User: A threonine on one strand of my target meets both the framework and the loops of a nanobody. The target is a B30.2/SPRY domain-containing protein from Oscillibacter.

Target sequence: MGECILAGHPQGGKIGDGTYTGDGQATRTISLGVTPKWVLVFDTKGRTAQYIYTSSGYRPNAYYGGLAITGSPSTAVSIVDGGFAVAYVDDTYGDDICTNYSGQAYNYIYGT

Starting nanobody: EVQLVESGGGLVQAGGSLRLSCVASGIDLGELLLAWYRQPPGNERDWVATIFRDKTYYADSVKGRFTVSRDNAKNTLYLQMNSLEPEDTATYYCWDFFRSIWGQGTLVTVSS

The two are predicted to dock like this:
Amino acid sequence: MGECILAGHPQGGKIGDGTYTGDGQATRTISLGVTPKWVLVFDTKGRTAQYIYTSSGYRPNAYYGGLAITGSPSTAVSIVDGGFAVAYVDDTYGDDICTNYSGQAYNYIYGT
Amino acid sequence: EVQLVESGGGLVQAGGSLRLSCVASGIDLGELLLAWYRQPPGNERDWVATIFRDKTYYADSVKGRFTVSRDNAKNTLYLQMNSLEPEDTATYYCWDFFRSIWGQGTLVTVSS
């Protein structure tokens, strides 16, 4: 199977993938050995976020992943030199960033 | 333009204390996921502490000795370091997770 190339584009970047297990640090970098143009992180169920119903309506409860793109700030994943960053933080209002929860397996795909 | 500038490093004897500052410009710190990292001489950067809204997180090696805090009126992140040990010798960096912006660092040297 060759490279995944979008229709109408000249030959360009590569698609990579991998996994990591969260270690529970509040912030952490994952090394790819290359700075990606984008990265998508998701948990083992394919989730990037969990939503719940509250008295204030339907809202996010936790972020298990997301799409990070160069030059665009992200909620739960950010691009760094040589890879990407993930986090495990919570707040009083339940907008948890859970891309580095201890023992949790994650998948990612990225392009350069 | 967004910048983070650390200060407050210096030479201190073991058992002493220092307070590091990280002043932000071009962005308000109040909603950010901010971290202190340190790079010991000849080593990789290690996570030290993180603050997100009303929650703080610490590496095991600094718990009980270091305190991270934020003064939103001064747009400044602090790291209070007590009971310093020679292994705390490092260049200390502040970091904005969402934008992946690092400061230039401030050197802390702890002598025995």

How do they fit together?

Expert: All structures and binding effects here come from computation, not from experiment. Numbering runs sequentially along each chain, not by an antibody scheme.

That threonine is target Thr27, hydrogen-bonded by the binder's framework Tyr37. The binder's CDR2 lies along target Val89 to Thr92, while Phe97 in CDR3 rests on target Ala76, Val77 and Ala85 to Ala87. Each step mutates the parent, the best binder so far.

User: What does F52W do to the strength of the complex?

Expert: It is predicted to strengthen it, so Trp52 is carried forward. Both rings at this CDR2 position lie against target Val89. The larger indole may cover that hydrophobic side chain better, though the contacts alone don't explain the gain.

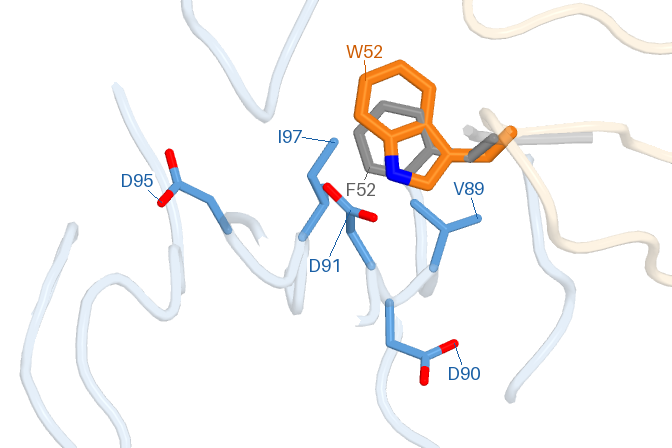
F52W near target Val89 and Ile97, with the old side chain gray, the new one orange and target residues blue. Here and below, any dashes link polar atoms that lie close in one sampled model; the text follows the consensus of the predictions, so the two can differ.

User: Would dropping S100M from the panel mean missing a better binder?

Expert: No, predicted binding declines sharply. In the parent, Ser100 of CDR3 touches target Val80, but methionine yields no reliable pose. A long nonpolar side chain may not fit there.

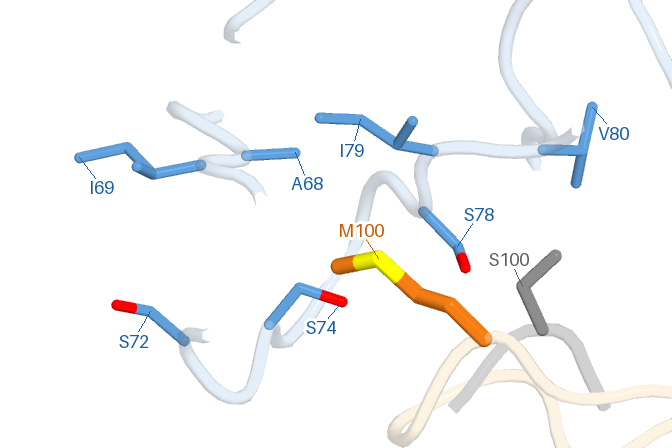
S100M near target Ser78, Ile79 and Val80.

User: Does S100D disrupt association with the target?

Expert: No, modelled association improves, and Asp100 joins the parent. It keeps the contact with target Val80 and adds a hydrogen bond to the backbone of target Asp81, plausibly because a short carboxylate suits a backbone NH. Elsewhere, binder Trp52 gains target Ile97, and binder Phe98 gains target Pro73.

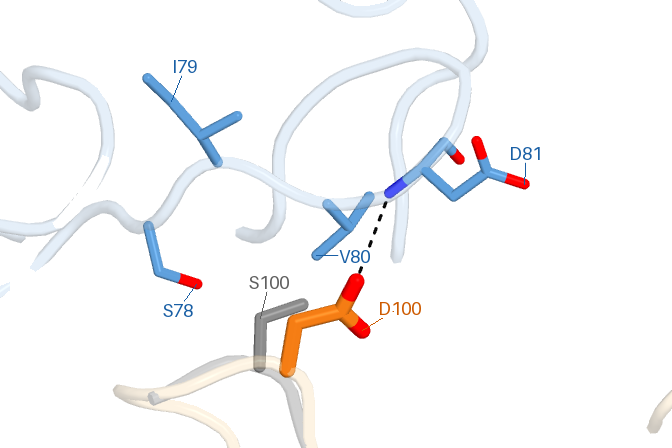
S100D beside target Val80 and Asp81.

User: Tag F98Y as better, worse or a tie.

Expert: Better, by prediction, so it is kept. Phe98 in CDR3 leans on target Pro73. Tyrosine preserves that contact, adds target Thr75 and hydrogen-bonds to its backbone. The hydroxyl probably anchors the ring to this loop.

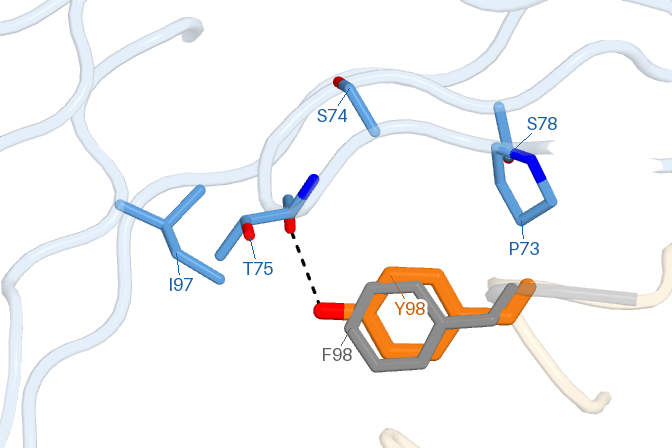
F98Y beside target Pro73 and Thr75.

User: Does T50K favour or disfavour binding?

Expert: It strongly disfavours predicted binding, so Thr50 stays. This small CDR2 residue nestles against target Ala26 and Thr27, hydrogen-bonding to the latter. With lysine, no dependable complex emerges, perhaps because a long, charged chain cannot be buried there.

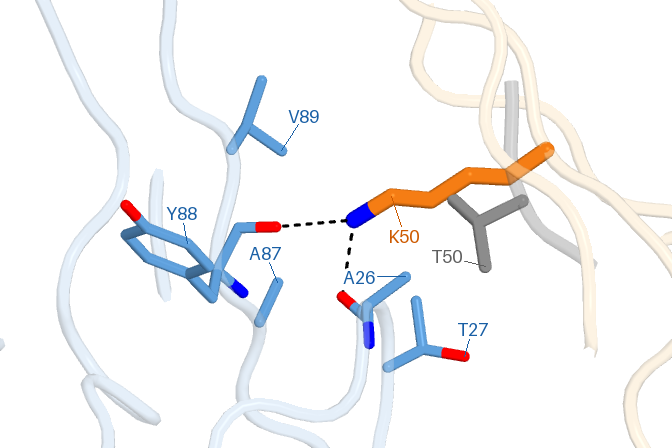
T50K near target Ala26 and Thr27.

User: How does Y57L affect the strength of the complex?

Expert: It weakens it greatly in the model and is discarded. Tyr57 in CDR2 covers target Ala26 and Val89 and hydrogen-bonds to target Asp90, backbone included. Leucine keeps the packing partners but loses those bonds.

Binder Lys55 picks up target Val89, Asp91 and Asp95, while binder Leu33, Tyr37 and Thr50 each lose an interaction with target Thr27. That suggests the whole interface shifts.

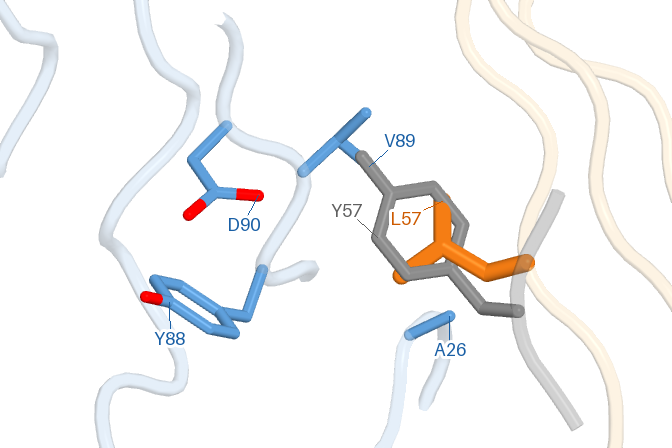
Y57L among target Ala26, Val89 and Asp90.

User: I'm tempted to skip Y57F. Would I miss a better binder?

Expert: No, it is predicted to bind about the same, and Tyr57 remains. Phenylalanine also gives up the hydrogen bonds, but lies against target Ala26, Val89 and Asp90, while binder Asp54 gains target Asp91. Set beside the leucine result, this implies that the aromatic ring matters more than the hydroxyl.

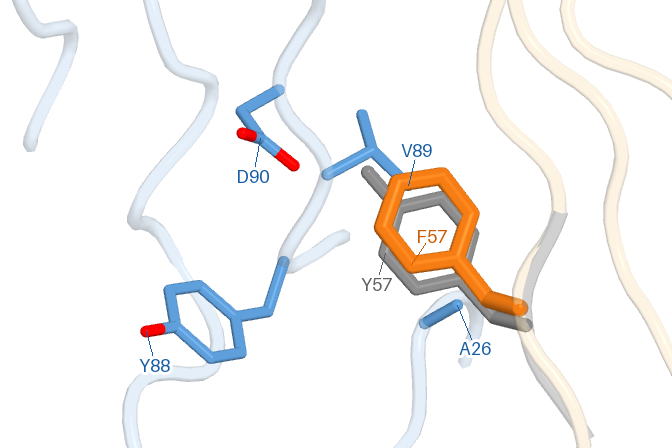
Y57F among target Ala26, Val89 and Asp90.

User: Does K55R disrupt association?

Expert: No, computed association is essentially unaffected, so Lys55 stays. Either residue forms a salt bridge from CDR2 to target Asp90. Arginine also touches target Asp91, to no evident benefit.

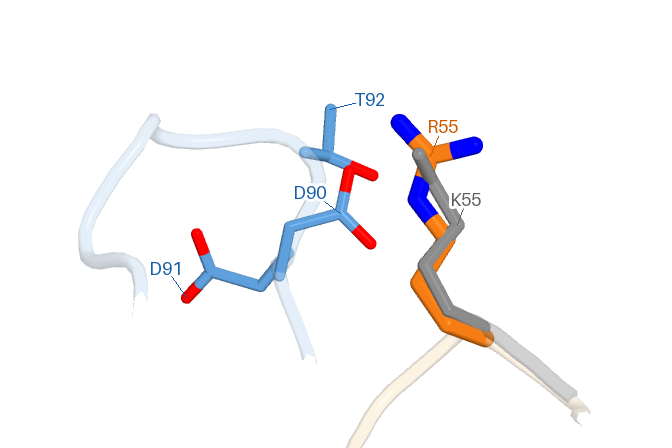
K55R beside target Asp90 and Asp91.

User: Is R53H better, worse or a tie?

Expert: A predicted tie, which leaves Arg53 in place. This CDR2 arginine lies against target Asp91 and forms a salt bridge with it. Histidine keeps the contact and substitutes a hydrogen bond, so a full positive charge seems unnecessary.

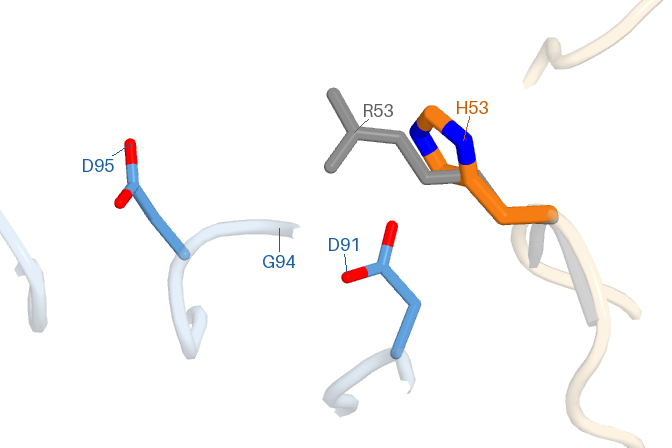
R53H beside target Asp91.

User: Comment on whether L33K favours binding.

Expert: It heavily disfavours binding in the prediction and is set aside. Leu33 in CDR1 sits against target Thr27 and Val89, whereas the lysine variant has no trustworthy pose. Burying a charge against these uncharged side chains is probably costly.

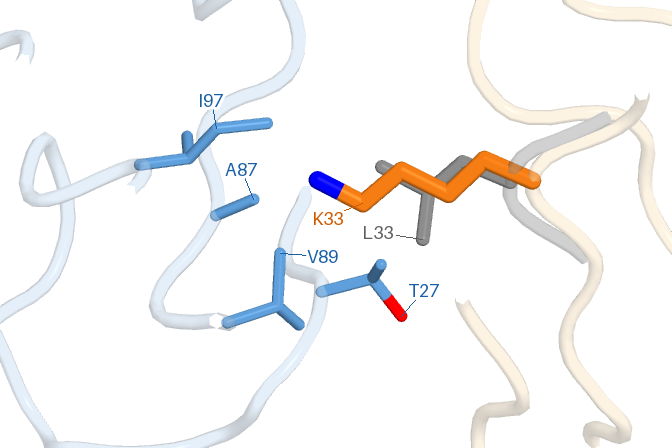
L33K laid onto the parent's pose, near target Thr27 and Val89.

User: What does D100N do to the complex?

Expert: It is expected to weaken it, so Asp100 stays. Asparagine still touches target Val80 but loses the hydrogen bond to the backbone of target Asp81, and binder Phe97 loses target Thr27. The side chains are similar in size, which points to the carboxylate being the better acceptor here.

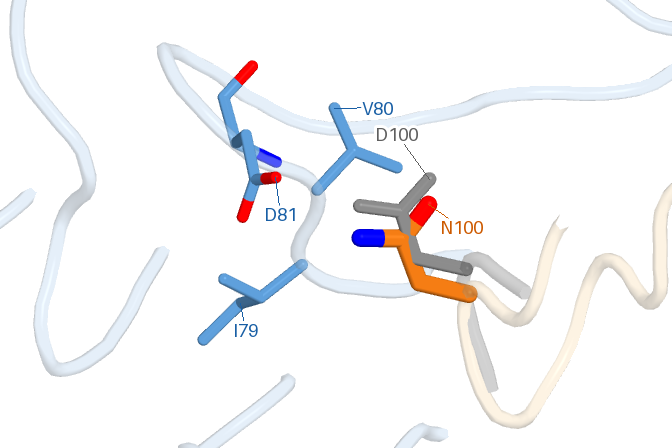
D100N beside target Val80 and Asp81.

User: Would leaving out L33V cost me a better binder?

Expert: No, leave it out; predicted binding falls steeply. Where leucine rests on target Thr27 and Val89, valine only grazes target Thr27 and Ile97. Binder Phe97 loses target Thr27, although binder Lys55 gains target Thr92. Hydrophobicity apparently isn't enough without leucine's reach.

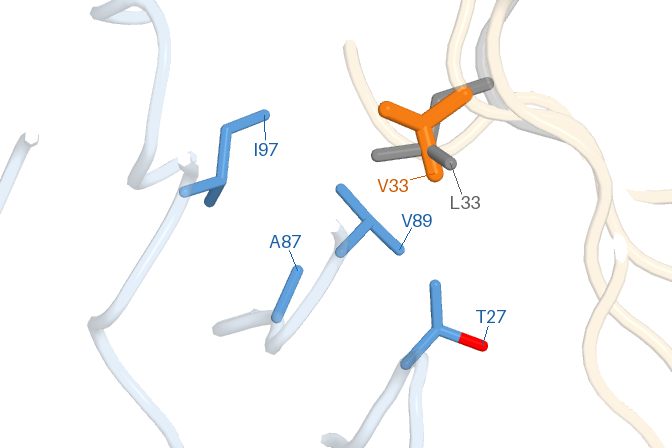
L33V near target Thr27, Val89 and Ile97.

User: Does D54S disrupt association?

Expert: No, modelled association stays about level, and the parent is unchanged. Asp54 in CDR2 hydrogen-bonds to target Thr92, while serine makes no lasting contact. That bond appears to contribute little.

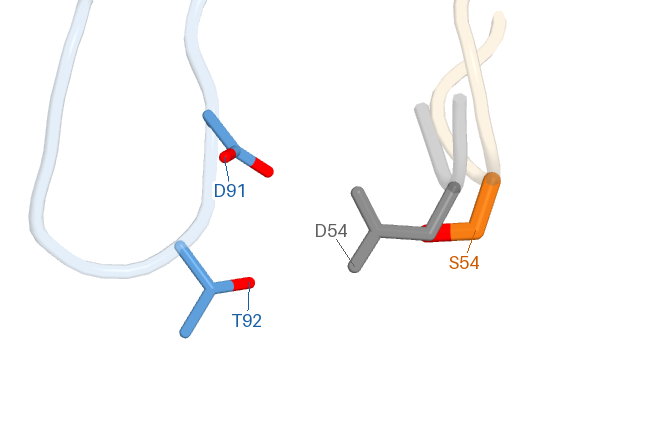
D54S near target Asp91 and Thr92.

User: How would you tag L33E?

Expert: Much worse, by prediction, so Leu33 stays. Glutamate gives no credible pose to replace leucine's packing on target Thr27 and Val89. Together with lysine and valine, it suggests this spot needs both a nonpolar side chain and sufficient length.

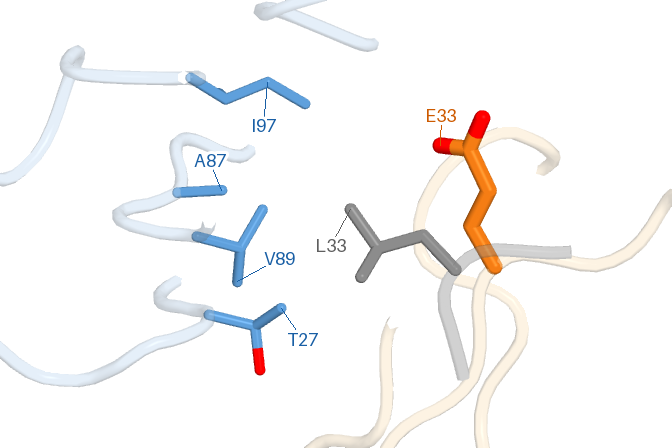
L33E laid onto the parent's pose, near target Thr27 and Val89.

User: Does Y98A favour or disfavour binding?

Expert: It disfavours computed binding and isn't kept. Alanine only brushes target Pro73 and Ser78, giving up tyrosine's packing and hydrogen bond at target Thr75. Binder Phe97 also loses target Thr27. A methyl group is probably too small to engage the loop.

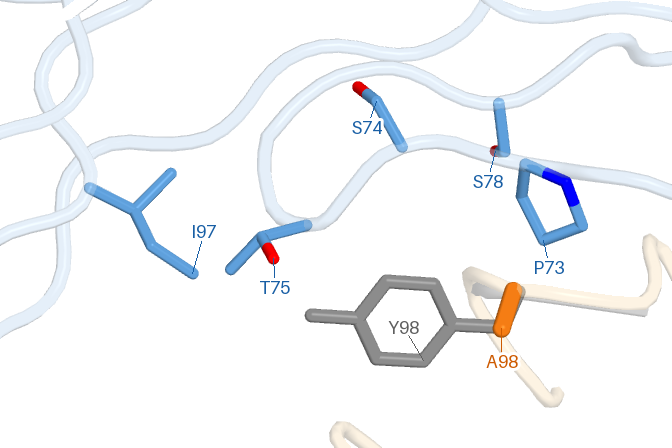
Y98A near target Pro73, Thr75 and Ser78.

User: What does Y98K do to binding strength?

Expert: It lowers it in the model, so Tyr98 remains. Lysine reaches target Pro73 but makes neither interaction with target Thr75, and binder Phe97 again loses target Thr27. A flexible chain seems a poor substitute for a ring with a hydroxyl.

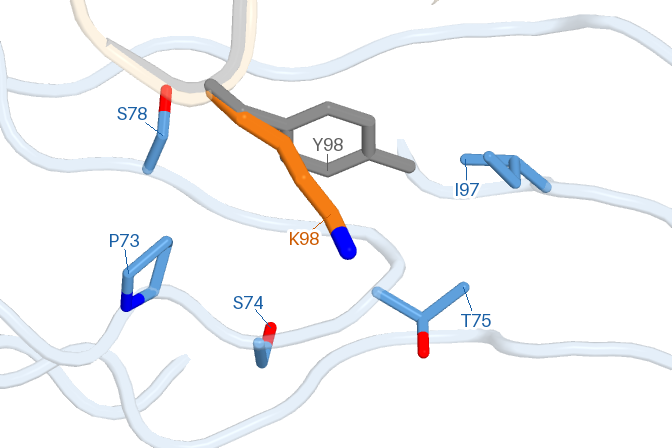
Y98K near target Pro73 and Thr75.

User: If I drop K55S, do I miss a better binder?

Expert: No, it is expected to bind about the same, and Lys55 stays. Serine gives up the salt bridge and scarcely reaches target Asp90. Water may compete with that charge pair, making it worth little. Binder Phe97 loses target Thr27 here too, so that loss alone probably doesn't explain the declines in other steps.

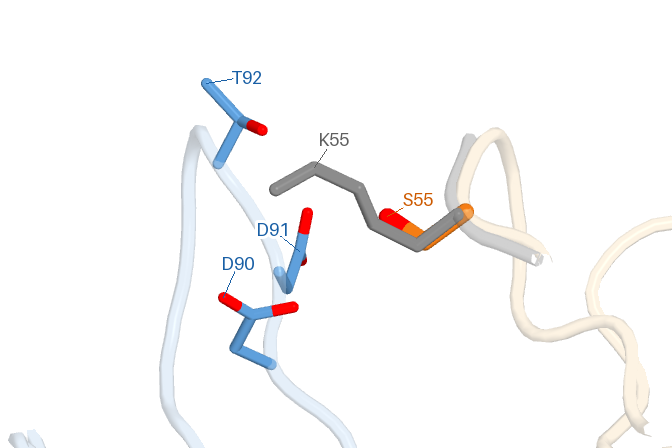
K55S near target Asp90.

User: Does D54V disrupt association?

Expert: No, predicted association is much the same, so Asp54 is retained. Valine cannot make aspartate's hydrogen bond and only skims target Thr92, again suggesting that the bond is dispensable.

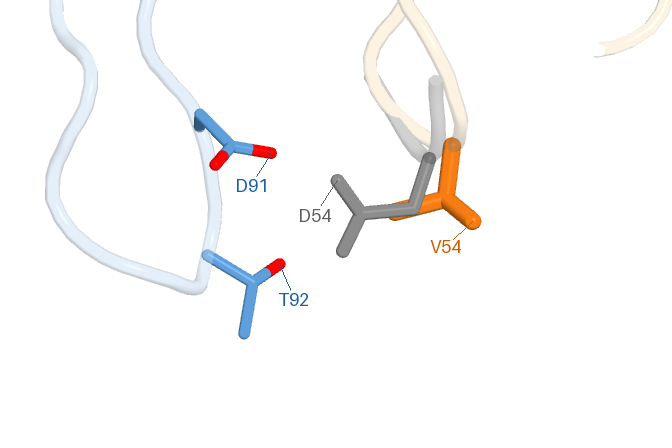
D54V near target Asp91 and Thr92.

User: Tag D54R as better, worse or a tie.

Expert: A tie in the model, so it isn't adopted. Arginine loses the bond to target Thr92 and finds no stable partner, despite the acidic residues in that loop. This position probably faces mostly solvent.

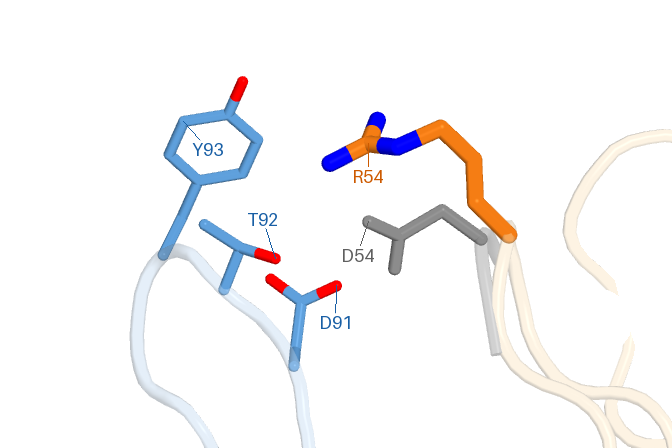
D54R near target Asp91, Thr92 and Tyr93.

User: Which design comes out best overall?

Expert: F52W+F98Y+S100D, which has a confidently modelled interface and is predicted to bind far better than the starting nanobody.

Its sequence: EVQLVESGGGLVQAGGSLRLSCVASGIDLGELLLAWYRQPPGNERDWVATIWRDKTYYADSVKGRFTVSRDNAKNTLYLQMNSLEPEDTATYYCWDFYRDIWGQGTLVTVSS

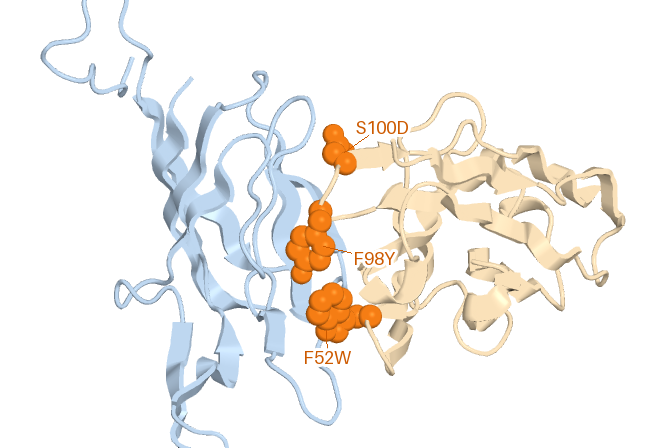
The final complex, with the target pale blue, the binder pale orange and the side chains that differ from the start as orange spheres.

User: What does this target want from a binder?

Expert: The predictions favour close, uncharged packing around target Ala26, Thr27 and Val89. On the binder, that means leucine at 33, a compact threonine at 50, tryptophan over phenylalanine at 52, and an aromatic ring at 57. Binder Tyr37, Trp47, Trp95 and Phe97 also line the interface, but no step tests them.

In CDR3, the predictions favour hydrogen bonds to the target's backbone: tyrosine at 98 for target Thr75, and aspartate at 100 for target Asp81. Binder positions 53 to 55, facing the acidic loop, tolerate every substitution tried without a predicted gain.

The changes to avoid are a charge or the shorter valine at 33, lysine at 50, loss of the ring at 57 or 98, and methionine or asparagine in place of Asp100.